# Side-chain replacements in a minibinder against the nitrite reductase (NADH) small subunit

Target, nitrite reductase (NADH) small subunit: MSAPTMLAWTAVCPLDRLDPDRGVAALVDGVQVALFHTGGELYAVDNLDPVGGAQVMSRGIVGSRGGLPTLASPLHKQVYDLTTGRCLDLPGVALRRHEVRCRDGLVEVRLRQEE

Starting binder: MSVMYLFLEVVSMAELKQDPGPVMKELDKALKEASKEELKEVLELMKEVLEDYENNPKAFMNDISEPKKIAEDYIKLVEKMLQ

Predicted starting complex, target first:
Amino acid sequence: MSAPTMLAWTAVCPLDRLDPDRGVAALVDGVQVALFHTGGELYAVDNLDPVGGAQVMSRGIVGSRGGLPTLASPLHKQVYDLTTGRCLDLPGVALRRHEVRCRDGLVEVRLRQEE
Amino acid sequence: MSVMYLFLEVVSMAELKQDPGPVMKELDKALKEASKEELKEVLELMKEVLEDYENNPKAFMNDISEPKKIAEDYIKLVEKMLQ
Repeated sequence: MSAPTMLAWTAVCPLDRLDPDRGVAALVDGVQVALFHTGGELYAVDNLDPVGGAQVMSRGIVGSRGGLPTLASPLHKQVYDLTTGRCLDLPGVALRRHEVRCRDGLVEVRLRQEE
Repeated sequence: MSVMYLFLEVVSMAELKQDPGPVMKELDKALKEASKEELKEVLELMKEVLEDYENNPKAFMNDISEPKKIAEDYIKLVEKMLQ
């Protein structure tokens, strides 16, 4: 069947589970996703740090550069722009971002397929 | 891959109810090859992770009894290696 590839929204956790100072890891359709609620916005990214090769981004350090929300790898110096997923220091390196929303007090994630 | 990254991947998998066994085998091998300095660094990280489980159990999606025990067991192992 050649039905369109449509990923469903997956309810993950109540919004109040997301502490502004730390990320939370979740498993969505077999993919580890790191969730952040910072600056009043929700972000979902792969838990895999593409530079370090390990599932660590939920333990990353949330920061800001000139109002831009950032996520720093917990063991390496790579800093990612949360609004785009791009690494600020390494051209061509990015965290894959996933769709995230809050609906009826629940954080929901919809996996983004690679392009 | 560094012992630090391997340990974080082990506990991340256990926190999400995935099987950490294959990564634990890699970590065990890496620990045997690690310098004393690397062992001291990963021991500090292991203790920080254990404290987080003890102080913030509700910050995790699932029950953390398994990853907590894994961290406790690795701490004991590394402390013995440093004696």

All structures and binding outcomes here are computed predictions, with no experiment behind them.

## M61L

What does M61L do to binding?

Prediction: Improvement. In a binder loop, Met61 rests against the target's Val12, Cys13, Val24 and Ala26. Leucine lets go of Val12 but keeps the others, so its less flexible side chain may simply fit this hydrophobic patch better. The mutant becomes the template, the design on which further replacements are made and judged.

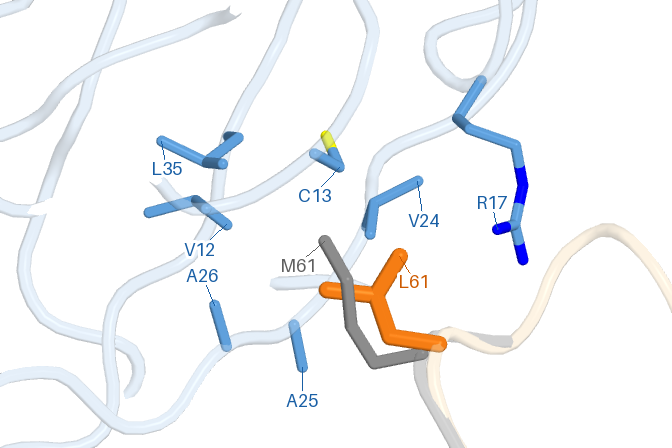
M61L beside target Val12, Cys13, Val24 and Ala26, with the old side chain gray, the new one orange and target residues blue. Throughout, dashed lines are the polar contacts of just the one model drawn; only those that persist from model to model count as bonds in the text.

## M4Y+S12Q

How does M4Y+S12Q affect the thermodynamic favourability of binding?

Prediction: It goes down. On the binder's first helix, Tyr4 meets target Leu75 as methionine does. Gln12 trades serine's hydrogen bonds to target Gln32, Asn47 and the Gln55 backbone for one to Ser58, while binder Val49 and Asp52 lose target Arg59. Either replacement could be responsible, and neither is kept.

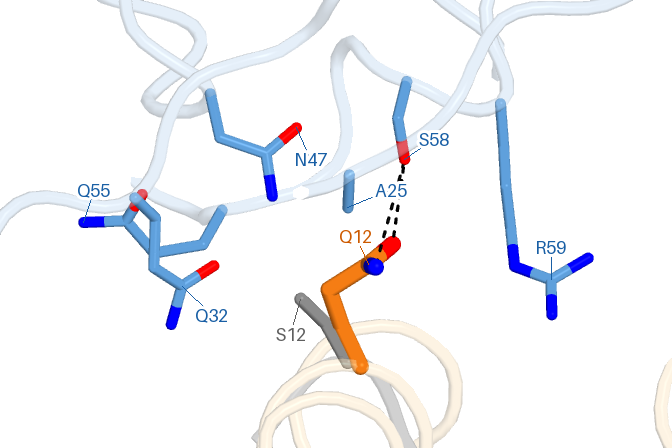
S12Q among target Gln32, Asn47, Gln55 and Ser58.

## L8M+L61K

Does binding get worse or better with L8M+L61K?

Prediction: Worse, most likely. On the first helix, Met8 keeps target Val56 but exchanges Pro74 and Leu75 for Arg59. Lys61 hydrogen-bonds to the backbone of target Val12 and leaves Cys13 and Val24. A charge probably suits that hydrophobic patch poorly, though this pair cannot separate the two effects.

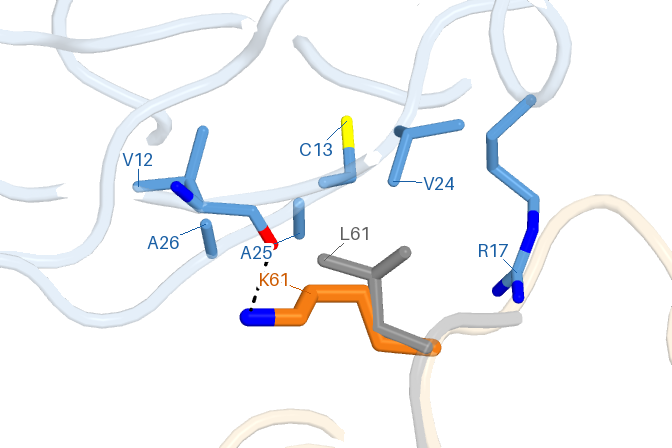
L61K with target Val12, Cys13, Val24 and Ala26.

## V49L

What verdict describes the binding consequence of V49L?

Prediction: Decline. Valine and leucine both reach target Arg59 from the third helix, but the mutant lacks the salt bridge from binder Asp52 to that arginine. The longer side chain may nudge the arginine out of position.

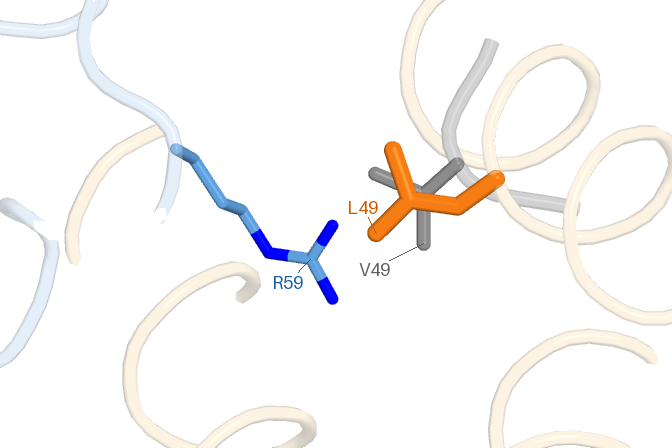
V49L next to target Arg59.

## F60L

What happens to the favourability of binding with F60L?

Prediction: It goes down sharply. This loop residue hydrogen-bonds to target Arg17 through its backbone, and leucine keeps that bond. Farther away, binder Met1 and Glu9 lose target Ala54, and binder Tyr5 loses target Val56 while gaining a hydrogen bond to His76. The ring may help seat the binder, but the local contacts do not explain so large a drop.

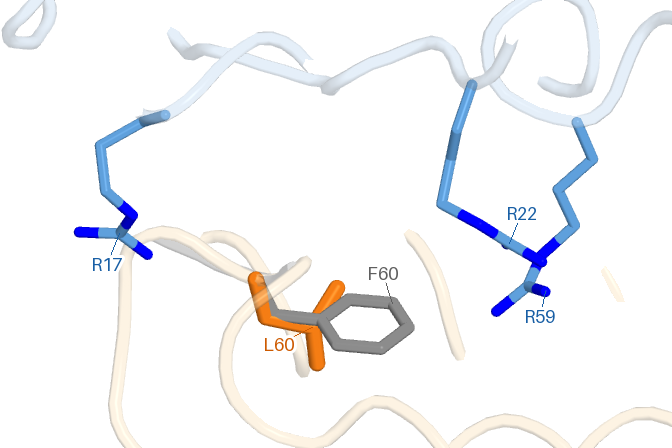
F60L near target Arg17, Arg22 and Arg59.

## L16Y

Is binding better or worse with L16Y?

Prediction: Far worse, most likely. Leu16, on the first helix, lies against target Ala25, Ala26 and Gln32. Tyrosine keeps these, adds Leu27 and hydrogen-bonds to the backbone of both alanines. However, binder Met1 and Glu9 again lose target Ala54, and binder Tyr5 loses target Val56. Making room for the ring may displace the helix, outweighing the new local contacts.

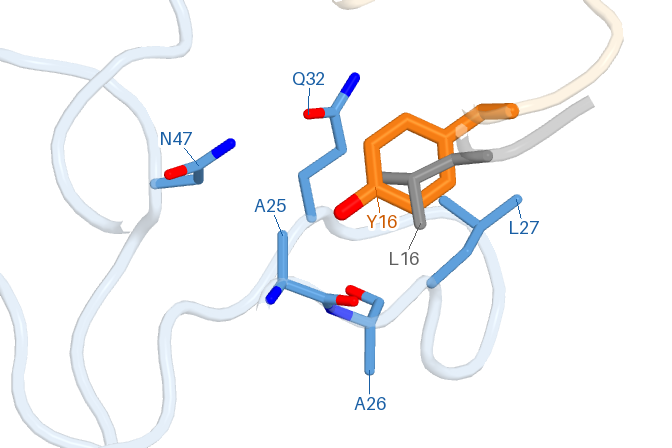
L16Y with target Ala25, Ala26, Leu27 and Gln32.

## Y53I

What effect does Y53I have on binding?

Prediction: None. Tyrosine and isoleucine alike only graze target Arg59 from the third helix, which may be why the two designs fare about equally. The template keeps Tyr53.

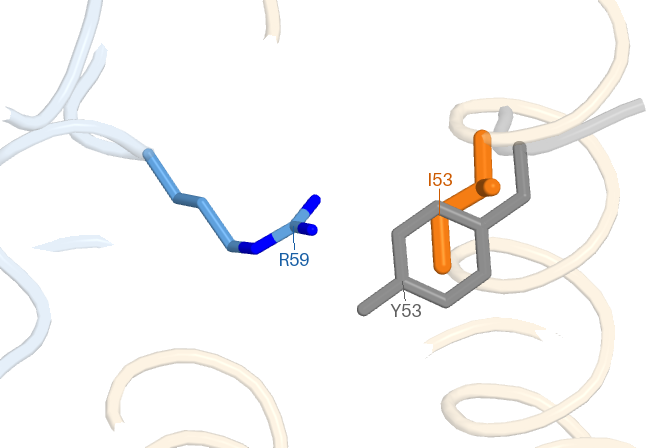
Y53I near target Arg59.

## L61K

How is the favourability of binding affected by L61K alone?

Prediction: It falls steeply. Leu61 covers target Cys13, Val24 and Ala26, whereas the lysine mutant cannot be placed reliably on the target. With the replacement now isolated, the likely lesson is that this patch needs a nonpolar partner, since stripping water from a charged group is costly.

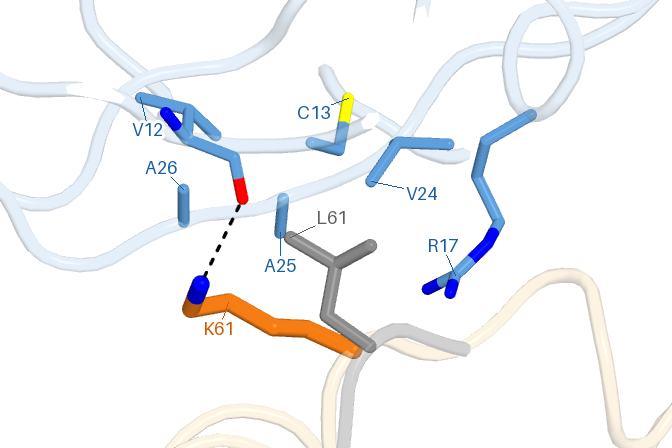
L61K alongside target Cys13, Val24 and Ala26.

## E9D

Can you tell whether E9D makes binding worse or better?

Prediction: Better, most likely. On the first helix, aspartate keeps glutamate's contacts with target Ala54 and Gln55 and adds a hydrogen bond to the Gln55 backbone. The shorter side chain seems to hold its carboxylate at a more suitable distance. Binder Val49 and Asp52 lose target Arg59, so losing that salt bridge need not decide an outcome. The template now carries E9D+M61L.

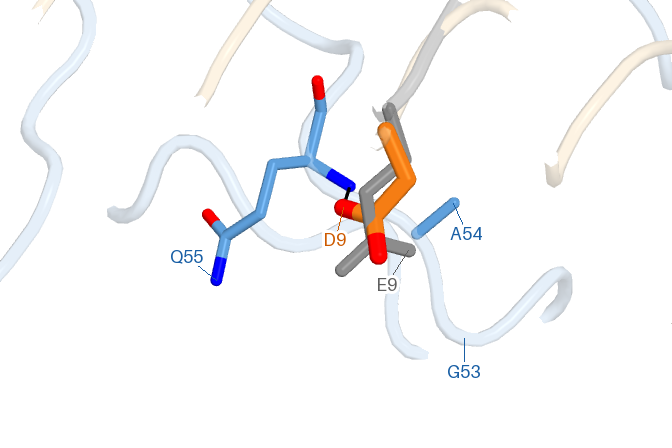
E9D beside target Gly53, Ala54 and Gln55.

## D9Q+F60D

How would you sum up the binding consequence of D9Q+F60D?

Prediction: Decline, and a large one. The pair removes both the aspartate that bonds to target Gln55 and the aromatic ring in the binder's loop. No trustworthy model of the complex emerges, so there are no new contacts to read, and the blame cannot be divided.

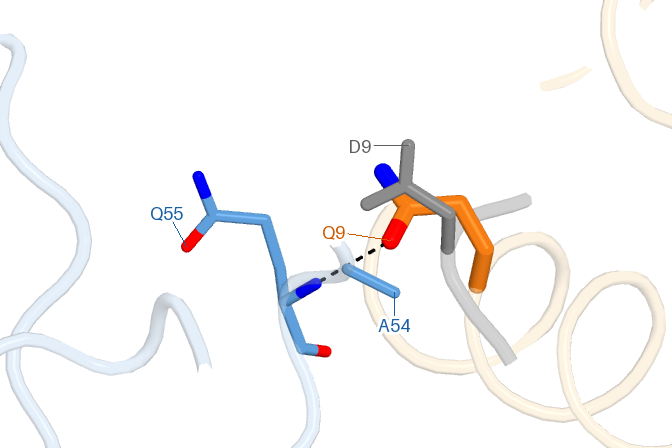
D9Q with target Ala54 and Gln55.

## Q18W

What does Q18W do to the thermodynamic favourability of binding?

Prediction: It goes down a long way. Gln18, in the loop after the first helix, touches target Leu27 and hydrogen-bonds to Gln32. Tryptophan spreads over Leu27, Gly30 and Gln32 but forfeits that bond. Although binder Ser12 gains hydrogen bonds to target Gln32 and Asn47, they apparently cannot make up for the added bulk or the missing amide.

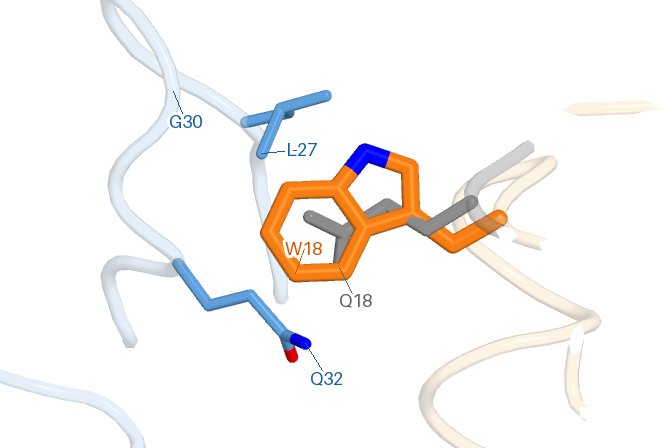
Q18W against target Leu27, Gly30 and Gln32.

## M1P+S12I

With M1P+S12I, does binding get worse or better?

Prediction: Better, most likely. Ile12 gives up serine's hydrogen bond to the backbone of target Gln55 and leans on Val56 and Arg59. Pro1 only brushes target Gly53 and Ala54, where methionine sits more closely, and binder Tyr5 and Leu8 shift from target Leu75 to Pro74. Nonpolar contact at position 12 is a plausible cause, but neither replacement is tested alone. Both join E9D+M61L in the template.

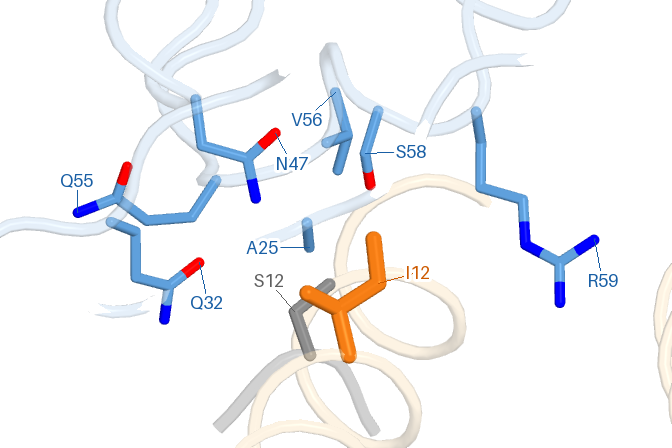
S12I among target Gln55, Val56, Ser58 and Arg59.

## M4L

What is the binding consequence of M4L?

Prediction: None. Near the start of the first helix, leucine takes over methionine's contact with target Leu75. Either hydrophobic side chain appears to serve about as well, and Met4 stays.

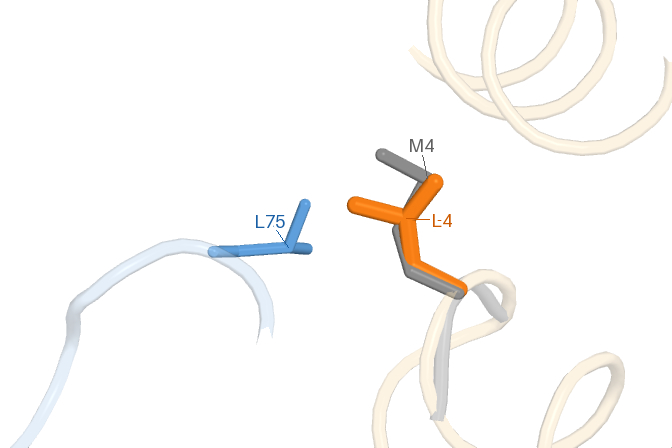
M4L next to target Leu75.

## V42I

How does the favourability of binding respond to V42I?

Prediction: It is essentially unaffected. Neither side chain makes lasting contact with the target from this part of the third helix, so the extra carbon presumably has nothing to offer the interface. The template keeps Val42.

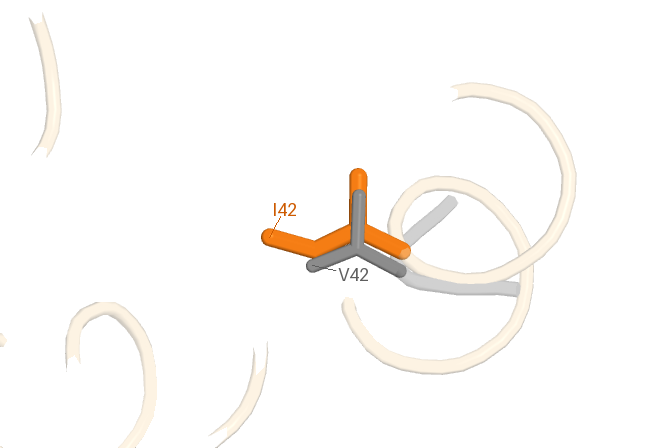
V42I, with no target residue near enough to be drawn.

## L16F+L61Y

Would you expect better or worse binding from L16F+L61Y?

Prediction: Much worse, most likely. In the template, Leu16 meets target Ala25, Ala26 and Gln32, while Leu61 meets target Cys13, Arg17, Val24 and Ala26. The mutant has no dependable placement on the target. Two rings may overcrowd the surface around Ala26, though either might do the damage alone.

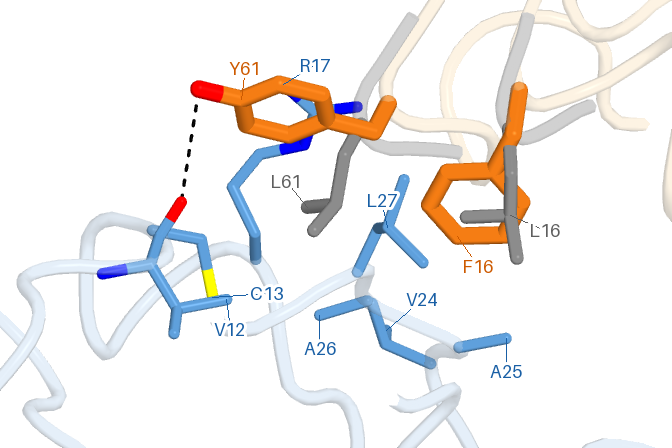
L16F+L61Y around target Cys13, Val24, Ala25 and Ala26.

## L16I

Which word describes the effect of L16I on binding?

Prediction: None. Isoleucine holds target Ala25, Ala26 and Gln32 and also reaches Leu27. Elsewhere, binder Tyr5 gains a hydrogen bond to the backbone of target Pro74, and binder Leu61 loses target Arg17. Set beside the aromatic mutants, this near tie suggests that size matters more than branching here. Leu16 is retained.

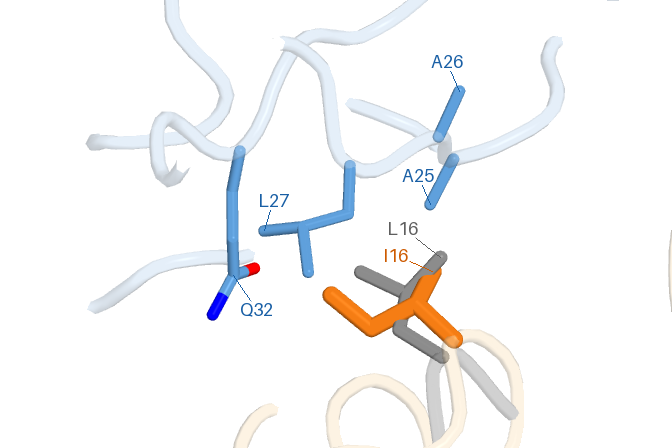
L16I beside target Ala25, Ala26, Leu27 and Gln32.

## I12R

How is the thermodynamic favourability of binding affected by I12R?

Prediction: It drops greatly. Arginine abandons isoleucine's contact with target Val56, touches Ala25 and hydrogen-bonds to Ser58. It also brings a positive charge close to target Arg59, and that repulsion probably outweighs the new bond. Binder Tyr5 meanwhile returns to target Leu75 and His76 at the expense of packing with Asp49, Val56 and Pro74.

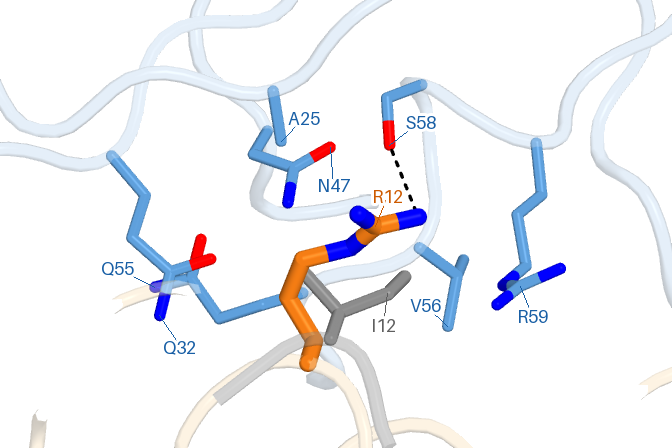
I12R with target Ala25, Val56, Ser58 and Arg59.

## L8V+F60V

Does L8V+F60V make binding worse or better?

Prediction: Worse, most likely. Val8 keeps target Val56 and Arg59 but falls short of Pro74. Val60 preserves the backbone hydrogen bond to target Arg17 but lacks phenylalanine's contact with Arg59. Binder Leu61 also loses target Ala26, while binder Lys58 gains a salt bridge to target Asp19. The smaller side chains may leave gaps, though the share of each is unknown.

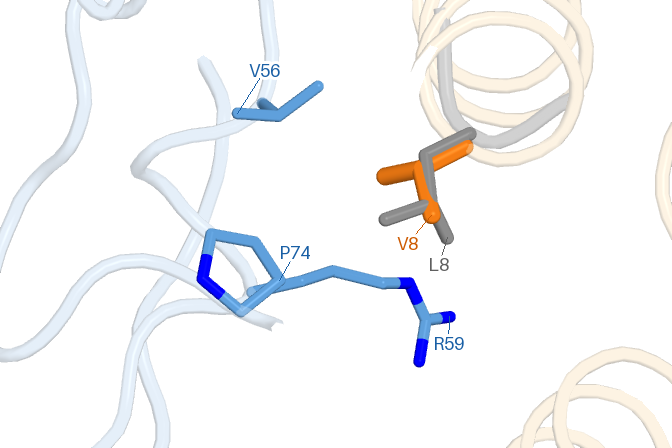
L8V near target Val56, Arg59 and Pro74.

## M1P+E9D+S12I+M61L

The best design of the series carries these four replacements. It is predicted to bind far better than the starting binder, and its interface is modelled with confidence.

Its sequence: PSVMYLFLDVVIMAELKQDPGPVMKELDKALKEASKEELKEVLELMKEVLEDYENNPKAFLNDISEPKKIAEDYIKLVEKMLQ

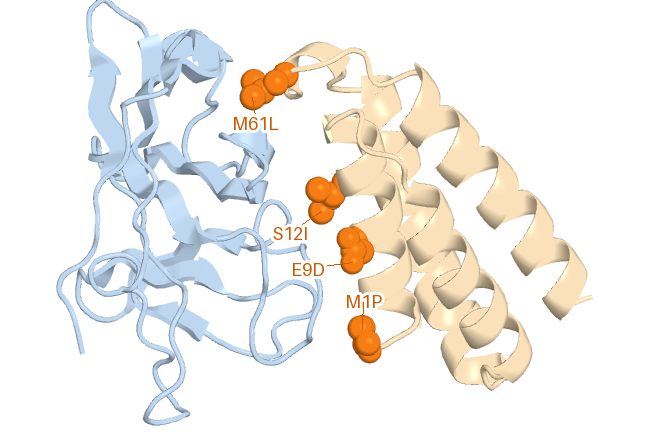
The whole complex, with the target pale blue, the binder pale orange and the side chains of M1P+E9D+S12I+M61L as orange spheres.

## What does this target want from a binder?

Along the first helix, the predictions favour medium-sized aliphatic side chains: binder Leu8 and Ile12 against target Val56 and Arg59, leucine or isoleucine at 16 against target Ala25 and Ala26, and methionine or leucine at 4 against target Leu75. In the binder's later loop, they favour Phe60, along with Leu61 on the target patch formed by Cys13, Val24 and Ala26.

Polar residues complete the modelled interface. Binder Tyr5 hydrogen-bonds to target Asp49 and Ser73, and binder Gln18 to target Gln32. Aspartate is preferred to glutamate at binder position 9, beside target Ala54. Binder Glu15 and Asp52 pair with target Arg59, and Asp52 also with target Arg22, although these two acids and Tyr5 are never varied.

The predictions argue against positive charge at binder positions 12 and 61, aromatic bulk at 16 and 18, leucine at 49 and loss of the ring at 60. Throughout, they appear to favour a side chain that matches its site in size and charge over one that merely touches more of the target.